The binder covered a patch of a Kocuria MoaD/ThiS family protein made up of a largely hydrophobic strand surface, the edge of a helix, nearby loops and the C-terminal tail. Structures and outcomes alike were computed, not measured, so every effect on binding is a prediction.

Target sequence: MTVHYFAAAKAARGVETEELDISDLGNGSPTTLADVLAHLGSAHTEGRASGKTLTEVFARCTFLVDGTSSRREDAVPSTGRLDIMPPFAGG

Starting antibody Fv: VH: QVQLQQPGTELVNPGASLKMSCKTSGYTDTDLWIHWVKQTPGQGLEWIGAIDLEDGETSYSQKFKGKATLTTDTSSSTAYMQLSSLTSEDSAVYYCAREENLILAYWGQGTSVTVSS VL: QIVLTQSPSSLAVSVGEKVTLSCKSSQSGPEDSPWGKLLAWYQQKSGRSPKLLLHWASELESGVPDRFTGSGSGTDFTLTISSVKAEDLAVYYCQQSREEPMTFGGGTKLEIK

Computed backbone of the complex, before any changes:
Amino acid sequence: MTVHYFAAAKAARGVETEELDISDLGNGSPTTLADVLAHLGSAHTEGRASGKTLTEVFARCTFLVDGTSSRREDAVPSTGRLDIMPPFAGG
Amino acid sequence: QVQLQQPGTELVNPGASLKMSCKTSGYTDTDLWIHWVKQTPGQGLEWIGAIDLEDGETSYSQKFKGKATLTTDTSSSTAYMQLSSLTSEDSAVYYCAREENLILAYWGQGTSVTVSS
Amino acid sequence: QIVLTQSPSSLAVSVGEKVTLSCKSSQSGPEDSPWGKLLAWYQQKSGRSPKLLLHWASELESGVPDRFTGSGSGTDFTLTISSVKAEDLAVYYCQQSREEPMTFGGGTKLEIK
């Protein structure tokens, strides 16, 4: 799936987009948004210029899967688009 | 089932301060932001600010800086708003609302504040 | 700050009629940005708190009847009620969360003849 980072999430990750293979993240069950976020947060633990880690930023984000708002328990498609959007554009 | 409980009515004197509560119950995901909204009679809705129940981080509308102060008590899942130096212009209904996915999805019943003359 | 202008300010319709409410934003944001759809609609009945109807311009909140539909992106948004019921008597507000401060439209009062 293609992951898109906006605003503070982009600053924390250091890239605007990345390709992610999620096929194994569900451990035999359908991969959820929570599984993807846990993987990204554990793979990218560095604090960046913003002073926040990716995991810290995720706690205050909303997430669009193929343009539709999604909750952490929702299954996500392997070929879809994930948009990671911090609250309030001023951050 | 997310619920937000607010006191129904507050009658206060001009020049006083008022601290009102917003107690939340029920679990959603990690979205813990509580927002405050003012509604005056005959006018629309105005956003005051928001607070993260977990770490107390705040954001304020510029119009309400110095008027409103947001605090939390994480152990009781309660957000507070204090209004200072009350005038008749502060007479309004004040809502708290819980954010979900950048949307104010759950609203309290509102606290009707009347500043006596 | 983003100004939301709702029209009409009020209207009266009969049960069963189709109603379209307008919300116009003073700023569009980037055209290909997901924030272009970050607009919510609320219903407020007299003496009650606002109730979320739609979010992300067109996503229906759980428990809201499907006669309510939303559309738009950027600056022009609409709320449509395909067949009005007596219980739809309310004021309808649009609200943006795209940038601080969050702002609301002035409301549209829907009356039932």

Binder residues carry H: or L: for the heavy or light chain, target residues have no prefix, and numbering is sequential along each chain. At the start, H:His35, H:Trp47, L:Glu100 and L:Met102 surrounded Phe88 in the tail. L:Pro34, L:Trp35 and L:Trp56 covered the strand residues Phe6, Leu64 and Met85, while H:Asp52 paired with Arg60. Each mutant was built on the best design so far, called the parent.

With H:Asp52Ile, H:Glu100Gln and H:Asn101Leu, predicted affinity for the target fell. In the parent, H:Asp52 in CDR-H2 formed a salt bridge with Arg60, H:Asn101 in CDR-H3 rested on Thr62, and H:Glu100 had no consistent partner. The mutant could not be placed reliably, but isoleucine cannot form a salt bridge, which may have contributed.

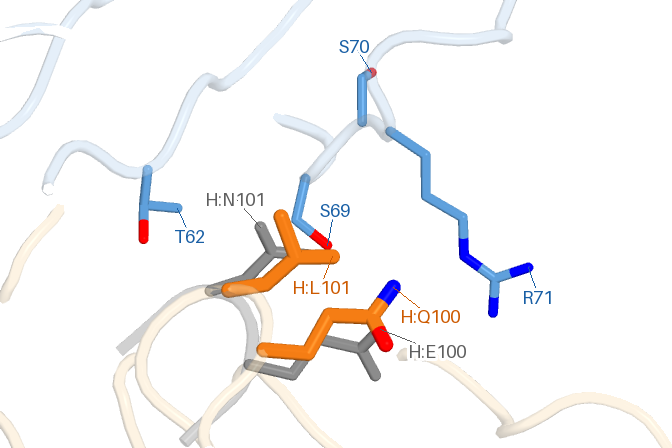
H:Asn101Leu and H:Glu100Gln near Thr62, Ser69, Ser70 and Arg71, with old side chains gray, new ones orange and target residues blue. Each close-up shows one of several predicted models, with close polar atoms joined by dashes; the text counts only contacts that most of the models share.

In this model, H:Glu100Arg and L:Pro34Val appeared to leave the binder worse at binding the target. L:Pro34 in CDR-L1 had lain against Phe6, Leu64 and Met85. No dependable complex emerged, so losing proline's rigid ring and reversing a charge in CDR-H3 both remained possible causes.

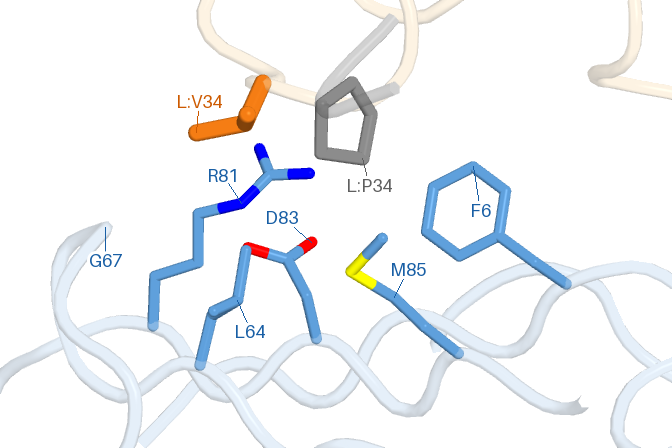
L:Pro34Val beside Phe6, Leu64 and Met85.

When H:Glu99Tyr and L:Arg98Ser were made, recognition was predicted to continue about unaltered. In CDR-H3, the glutamate had only grazed Pro87 and Phe88, whereas tyrosine leaned on Pro87 and hydrogen-bonded to its backbone. The binder shifted, with L:Ser98 brushing Ala89 and L:Trp35 settling against it, but H:Asn101 left Thr62 and L:Glu59 lost its hydrogen bonds to Ser69. Gains and losses seemingly cancelled, and the parent was kept.

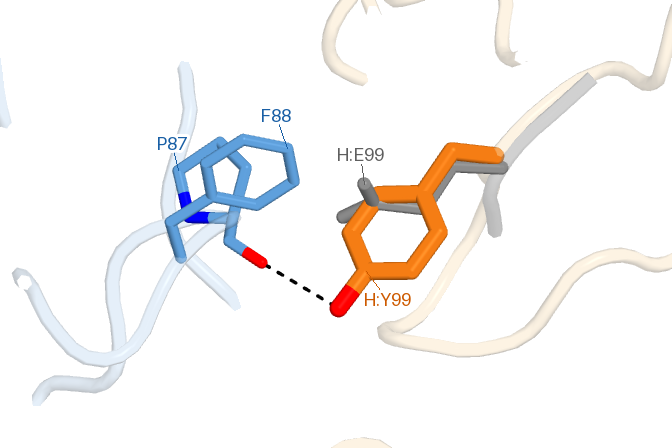
H:Glu99Tyr near Pro87 and Phe88, with the old binder laid onto the new pose.

With H:Asp29Ser, H:Thr30Ser and L:Glu59Asp, computed affinity dropped. The CDR-H1 residues had made little or no contact, but L:Glu59 in CDR-L2 had hydrogen-bonded to the side chain and backbone of Ser69. Aspartate may have been too short to reach, although the mutant's placement was too uncertain to tell.

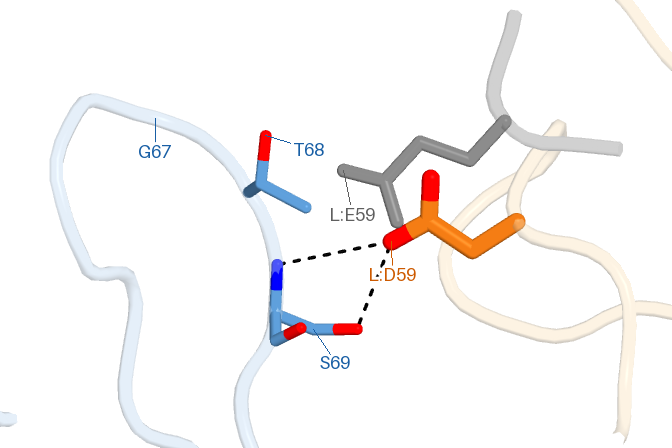
L:Glu59Asp beside Gly67, Thr68 and Ser69.

In this model, H:His35Tyr and L:Trp35Phe appeared to make the binder better at binding the target. The tyrosine in CDR-H1 kept histidine's contact with Phe88 and also reached Ala89, touching it and hydrogen-bonding to its backbone. In CDR-L1, phenylalanine covered Phe6 and Met85 as tryptophan had. Tyrosine's longer reach offered a plausible explanation, though neither substitution was tested alone. Both were carried forward.

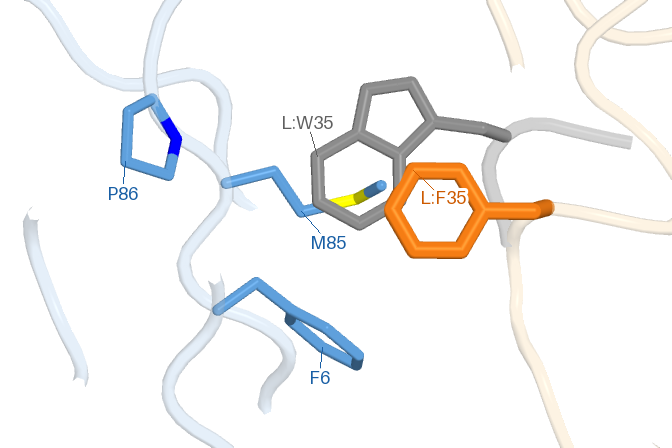
L:Trp35Phe beside Phe6, Met85 and Pro86.

Once H:Tyr35Val and H:Glu99Gln were introduced, predicted recognition deteriorated. Valine kept none of tyrosine's hold on Phe88 and Ala89. H:Glu99, which in this parent lay on Pro87 and hydrogen-bonded to the Phe88 backbone, gave way to a glutamine that only skimmed them. New salt bridges from H:Asp55 to Lys52 and Arg60 apparently could not make up for the looser tail.

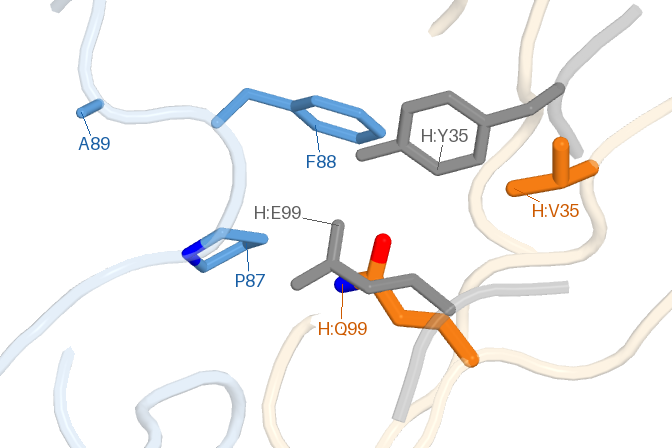
H:Glu99Gln and H:Tyr35Val around Pro87, Phe88 and Ala89.

With H:Tyr35Trp, H:Leu102Phe and L:Phe35Ser, modelled affinity fell steeply. H:Tyr35 had held Phe88 and Ala89, while H:Leu102 in CDR-H3 had fitted among Thr62, Met85, Pro87 and Phe88. Larger rings may have crowded these sites, and serine offered little to cover Phe6 and Met85, but no trustworthy structure was available to check either idea.

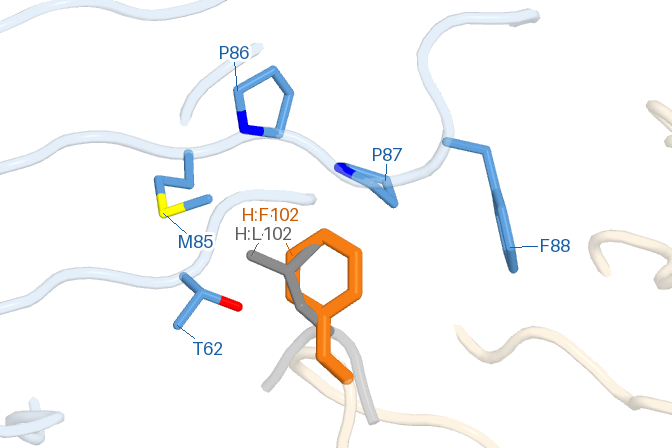
H:Leu102Phe among Thr62, Met85, Pro87 and Phe88.

In this model, L:Gly36Arg, L:Glu59Gln and L:Glu100Tyr appeared to strengthen binding. In CDR-L3, glutamate had simply rested on Phe88, whereas tyrosine lay against Phe88 and Ala89 and hydrogen-bonded to their backbone. L:Gln59 lost the bonds to Ser69 and only brushed that loop, and L:Arg36, like the glycine before it, had no regular partner. A closer grip on the tail may have outweighed the loss, and this mutant became the parent.

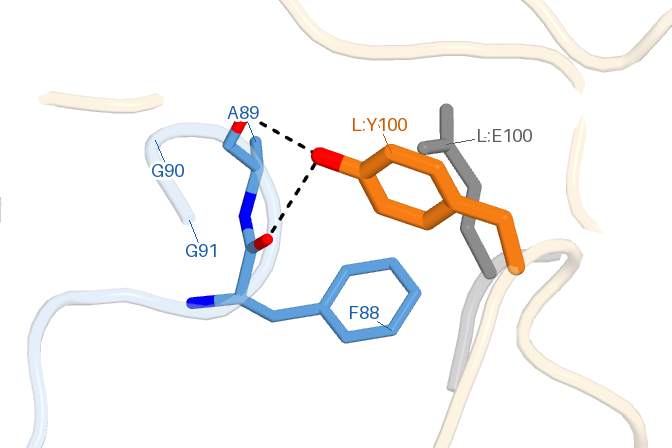
L:Glu100Tyr along Phe88, Ala89, Gly90 and Gly91.

When H:Thr30Ile and H:Tyr35Met were made, recognition was predicted to deteriorate sharply. H:Thr30 had only light contacts, mostly around Ala59 and Arg60, while H:Tyr35 had gripped Phe88 and Ala89. The mutant had no well-defined binding position, but methionine's lack of both a ring and a hydroxyl was a possible cause.

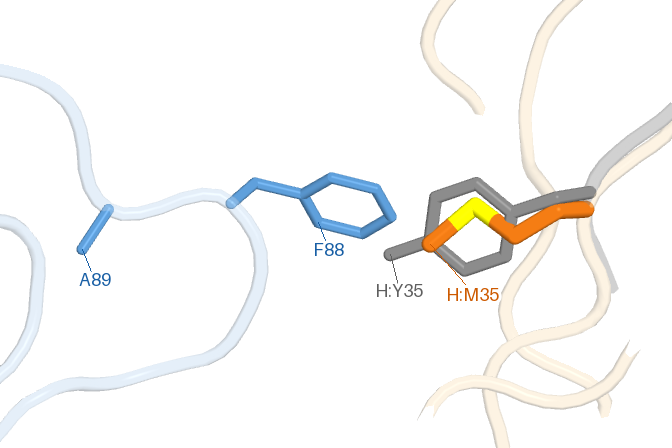
H:Tyr35Met beside Phe88 and Ala89.

With H:Leu32Gly, H:Ser59Thr and H:Ile103Ala, predicted affinity rose. Glycine in CDR-H1 gave up most of leucine's contact with Arg60, threonine in CDR-H2 met Phe88 where serine had grazed Ala89, and H:103 had no stable contact before or after. The tail changed partners: H:Trp33 moved from Ala89 and Gly90 to Phe88, L:Phe35 picked up Ala89 and Gly90, and H:Tyr35 lost its hydrogen bond. These exchanges did not clearly explain the gain. All three substitutions were kept.

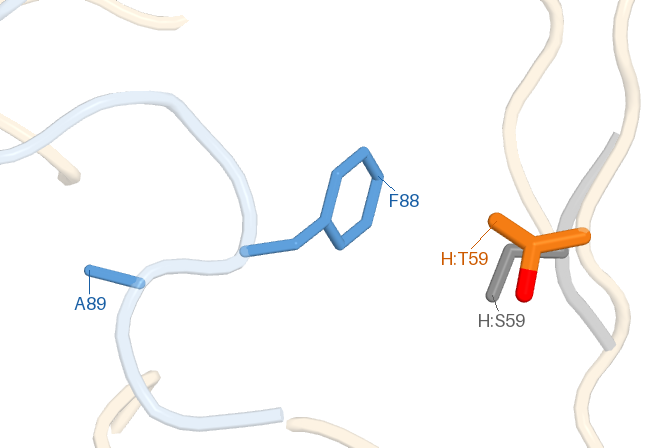
H:Ser59Thr beside Phe88 and Ala89.

In this model, H:Gly32Tyr, H:Tyr35His and H:Leu102His appeared to leave the binder poorer at holding the target. H:Tyr32 hardly reached Arg60, much like glycine, and H:His35 only skimmed Phe88. H:His102 traded leucine's main-chain hydrogen bond to Thr62 for bonds to the backbone of Met85 and Pro86 and contact with Met85 and Pro87. H:Trp33 and H:Thr59 left Phe88, although H:Trp47 met it, so a less enclosed Phe88 may have been the cost.

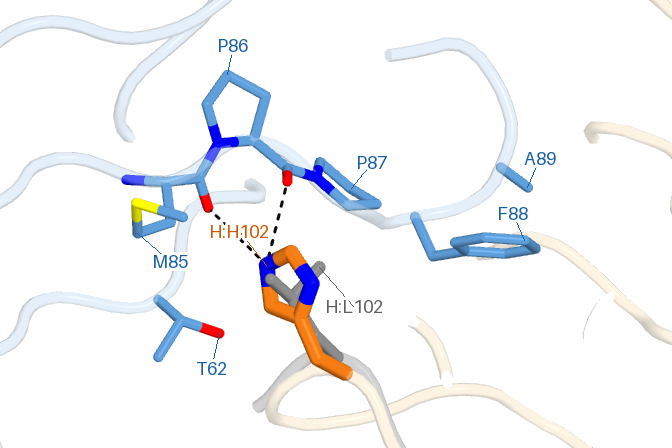
H:Leu102His among Thr62, Met85, Pro86 and Pro87.

Once H:Leu102Met and L:Pro34Phe were introduced, computed recognition worsened greatly. Methionine touched Phe88 but lost the main-chain bond to Thr62, and phenylalanine kept Leu64 and Met85 but not Phe6. The binder shifted, H:Asn101 left Thr62, and H:Trp33 and H:Thr59 left Phe88. The longer or bulkier side chains perhaps fitted the strand surface poorly, and a restored bond from H:Tyr35 to Ala89 did not compensate.

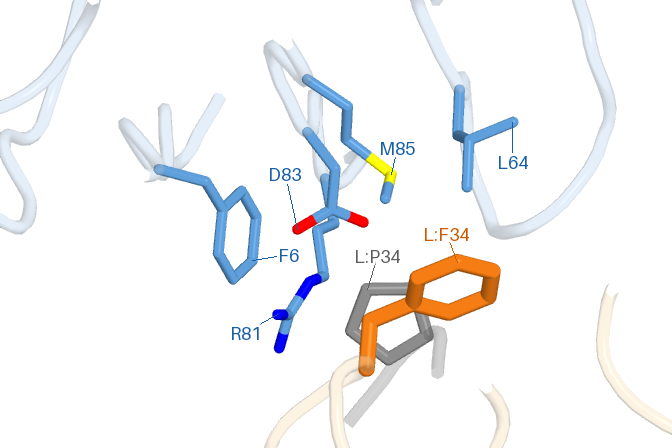
L:Pro34Phe near Phe6, Leu64 and Met85.

With H:Tyr35Phe, H:Asn101Asp and L:Phe35Glu, expected affinity plunged. The parent's residues had contacted Phe88, Thr62 and, for L:Phe35, the nonpolar group of Phe6, Met85, Ala89 and Gly90. Burying a carboxylate there would probably be costly, but without a credible complex this could not be separated from the other new charge or the missing hydroxyl.

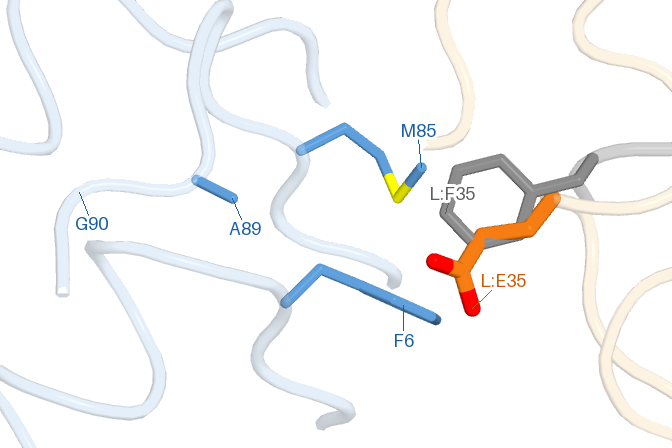
L:Phe35Glu among Phe6, Met85, Ala89 and Gly90.

In this model, H:Thr30Phe, H:Asn101Asp and L:Arg98Leu appeared to leave the binder far worse at binding. H:Asp101 stayed on Thr62 and added a hydrogen bond to Ser69, H:30 had no lasting contact either way, and L:Leu98 lost arginine's faint touch on Gly90. H:Trp33 and H:Thr59 again left Phe88. The contacts did not account for so large a drop, though a more negative net charge may have played a part.

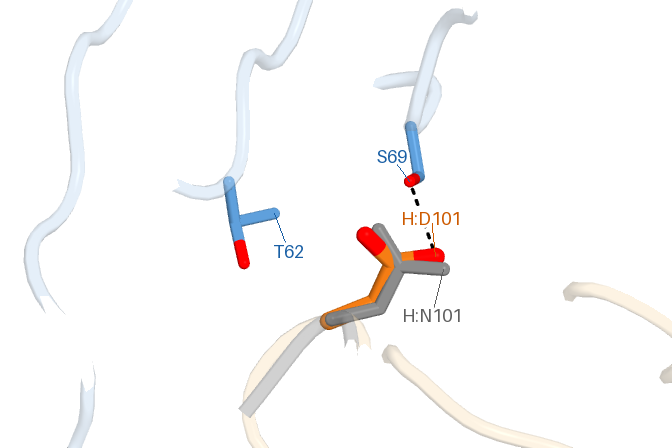
H:Asn101Asp near Thr62 and Ser69.

When H:Ala50Val and L:Phe35Gly were made, predicted recognition deteriorated severely. Glycine removed the ring that had spanned Phe6, Met85, Ala89 and Gly90, and valine added bulk in CDR-H2 where alanine had just reached Phe88. The binding mode was unresolved, but as with serine and glutamate, the result suggested that L:35 needed a large nonpolar side chain.

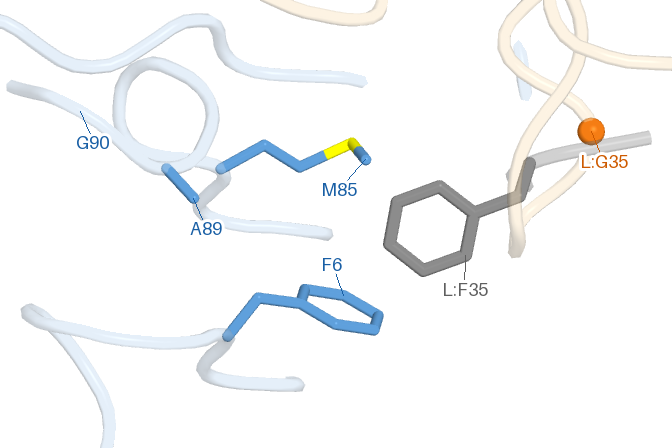
L:Phe35Gly near Phe6, Met85, Ala89 and Gly90.

With H:Thr59Ser and L:Tyr100Arg, modelled affinity increased. The restored serine touched Phe88 as threonine had. Arginine kept tyrosine's contact with Phe88 and extended to Gly91, hydrogen-bonding to its backbone through both main chain and side chain. Because Gly91 ends the target chain, a positive charge may have suited its terminal carboxylate. Both substitutions passed into the parent.

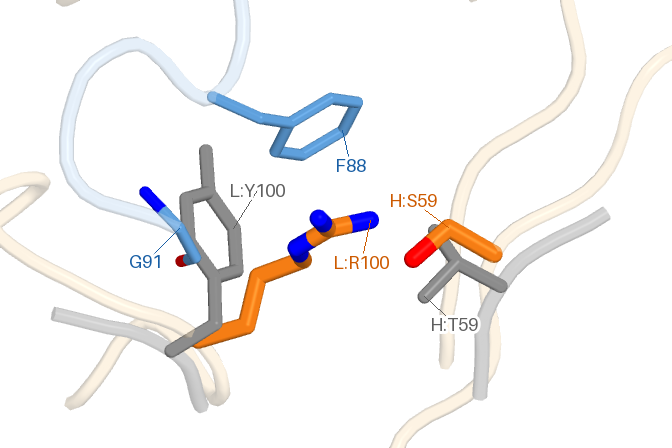
L:Tyr100Arg and H:Thr59Ser with Phe88 and Gly91.

In this model, H:Thr30Ile and H:Asp52Phe appeared to weaken binding. Isoleucine lost threonine's contact with Ala59, and phenylalanine lay against Arg60 without aspartate's salt bridge. H:Glu54 also lost its bridge to Arg60. H:Asp55 and H:Glu57 paired with Arg60 instead, and H:Glu57 with Lys52, but apparently not well enough to compensate, so the parent was retained.

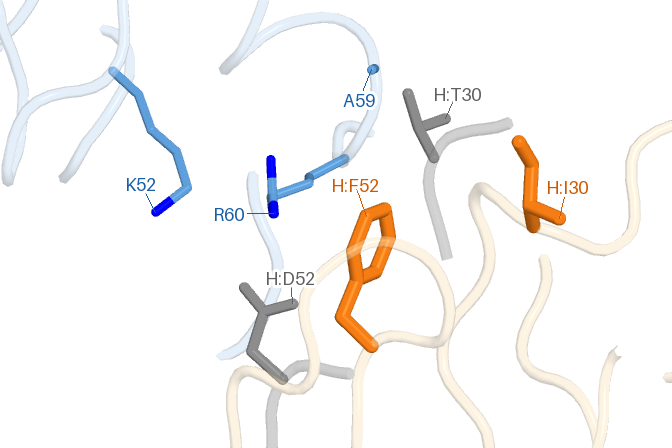
H:Asp52Phe and H:Thr30Ile near Lys52, Ala59 and Arg60.

The best design overall was the mutant that brought in H:Thr59Ser and L:Tyr100Arg. It had a confidently modelled interface and was predicted to bind far better than the start, from which it differed by H:Leu32Gly, H:His35Tyr, H:Ile103Ala, L:Trp35Phe, L:Gly36Arg, L:Glu59Gln and L:Glu100Arg.

Final sequences: VH: QVQLQQPGTELVNPGASLKMSCKTSGYTDTDGWIYWVKQTPGQGLEWIGAIDLEDGETSYSQKFKGKATLTTDTSSSTAYMQLSSLTSEDSAVYYCAREENLALAYWGQGTSVTVSS VL: QIVLTQSPSSLAVSVGEKVTLSCKSSQSGPEDSPFRKLLAWYQQKSGRSPKLLLHWASQLESGVPDRFTGSGSGTDFTLTISSVKAEDLAVYYCQQSRERPMTFGGGTKLEIK

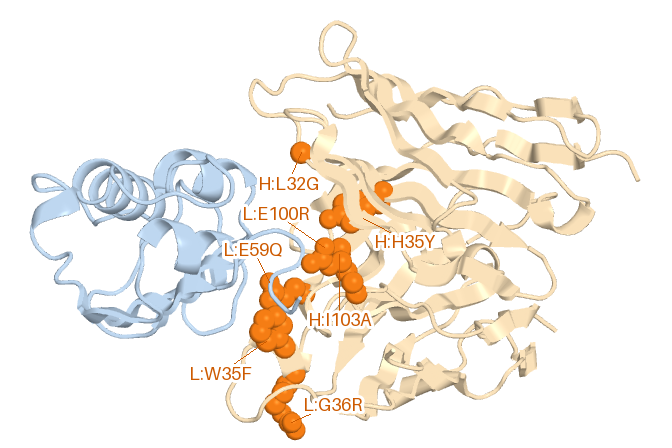
The final complex, with the target pale blue, the binder pale orange and side chains that differ from the start as orange spheres.

Since substitutions always came in groups, preferences at single positions remained inferences. The predictions favored enclosing Phe88 with the aromatic rings of H:Trp33, H:Tyr35 and H:Trp47 and a small hydroxyl side chain at H:59, with L:Arg100 reaching the end of the tail. On the strands, they favored compact L:Pro34 and aromatic L:Phe35 and L:Trp56 over Phe6, Leu64 and Met85, with H:Asn101 and H:Leu102 at Thr62. At the rim, they favored acidic H:Asp52, H:Glu54 and H:Asp55 facing Arg60 and Lys52, and a long polar side chain at L:59, where glutamine hydrogen-bonded to Ser69 in the final model. They argued against replacing H:Tyr35, H:Asn101, H:Leu102 or L:Pro34, making H:52 hydrophobic, or putting a small or charged residue at L:35.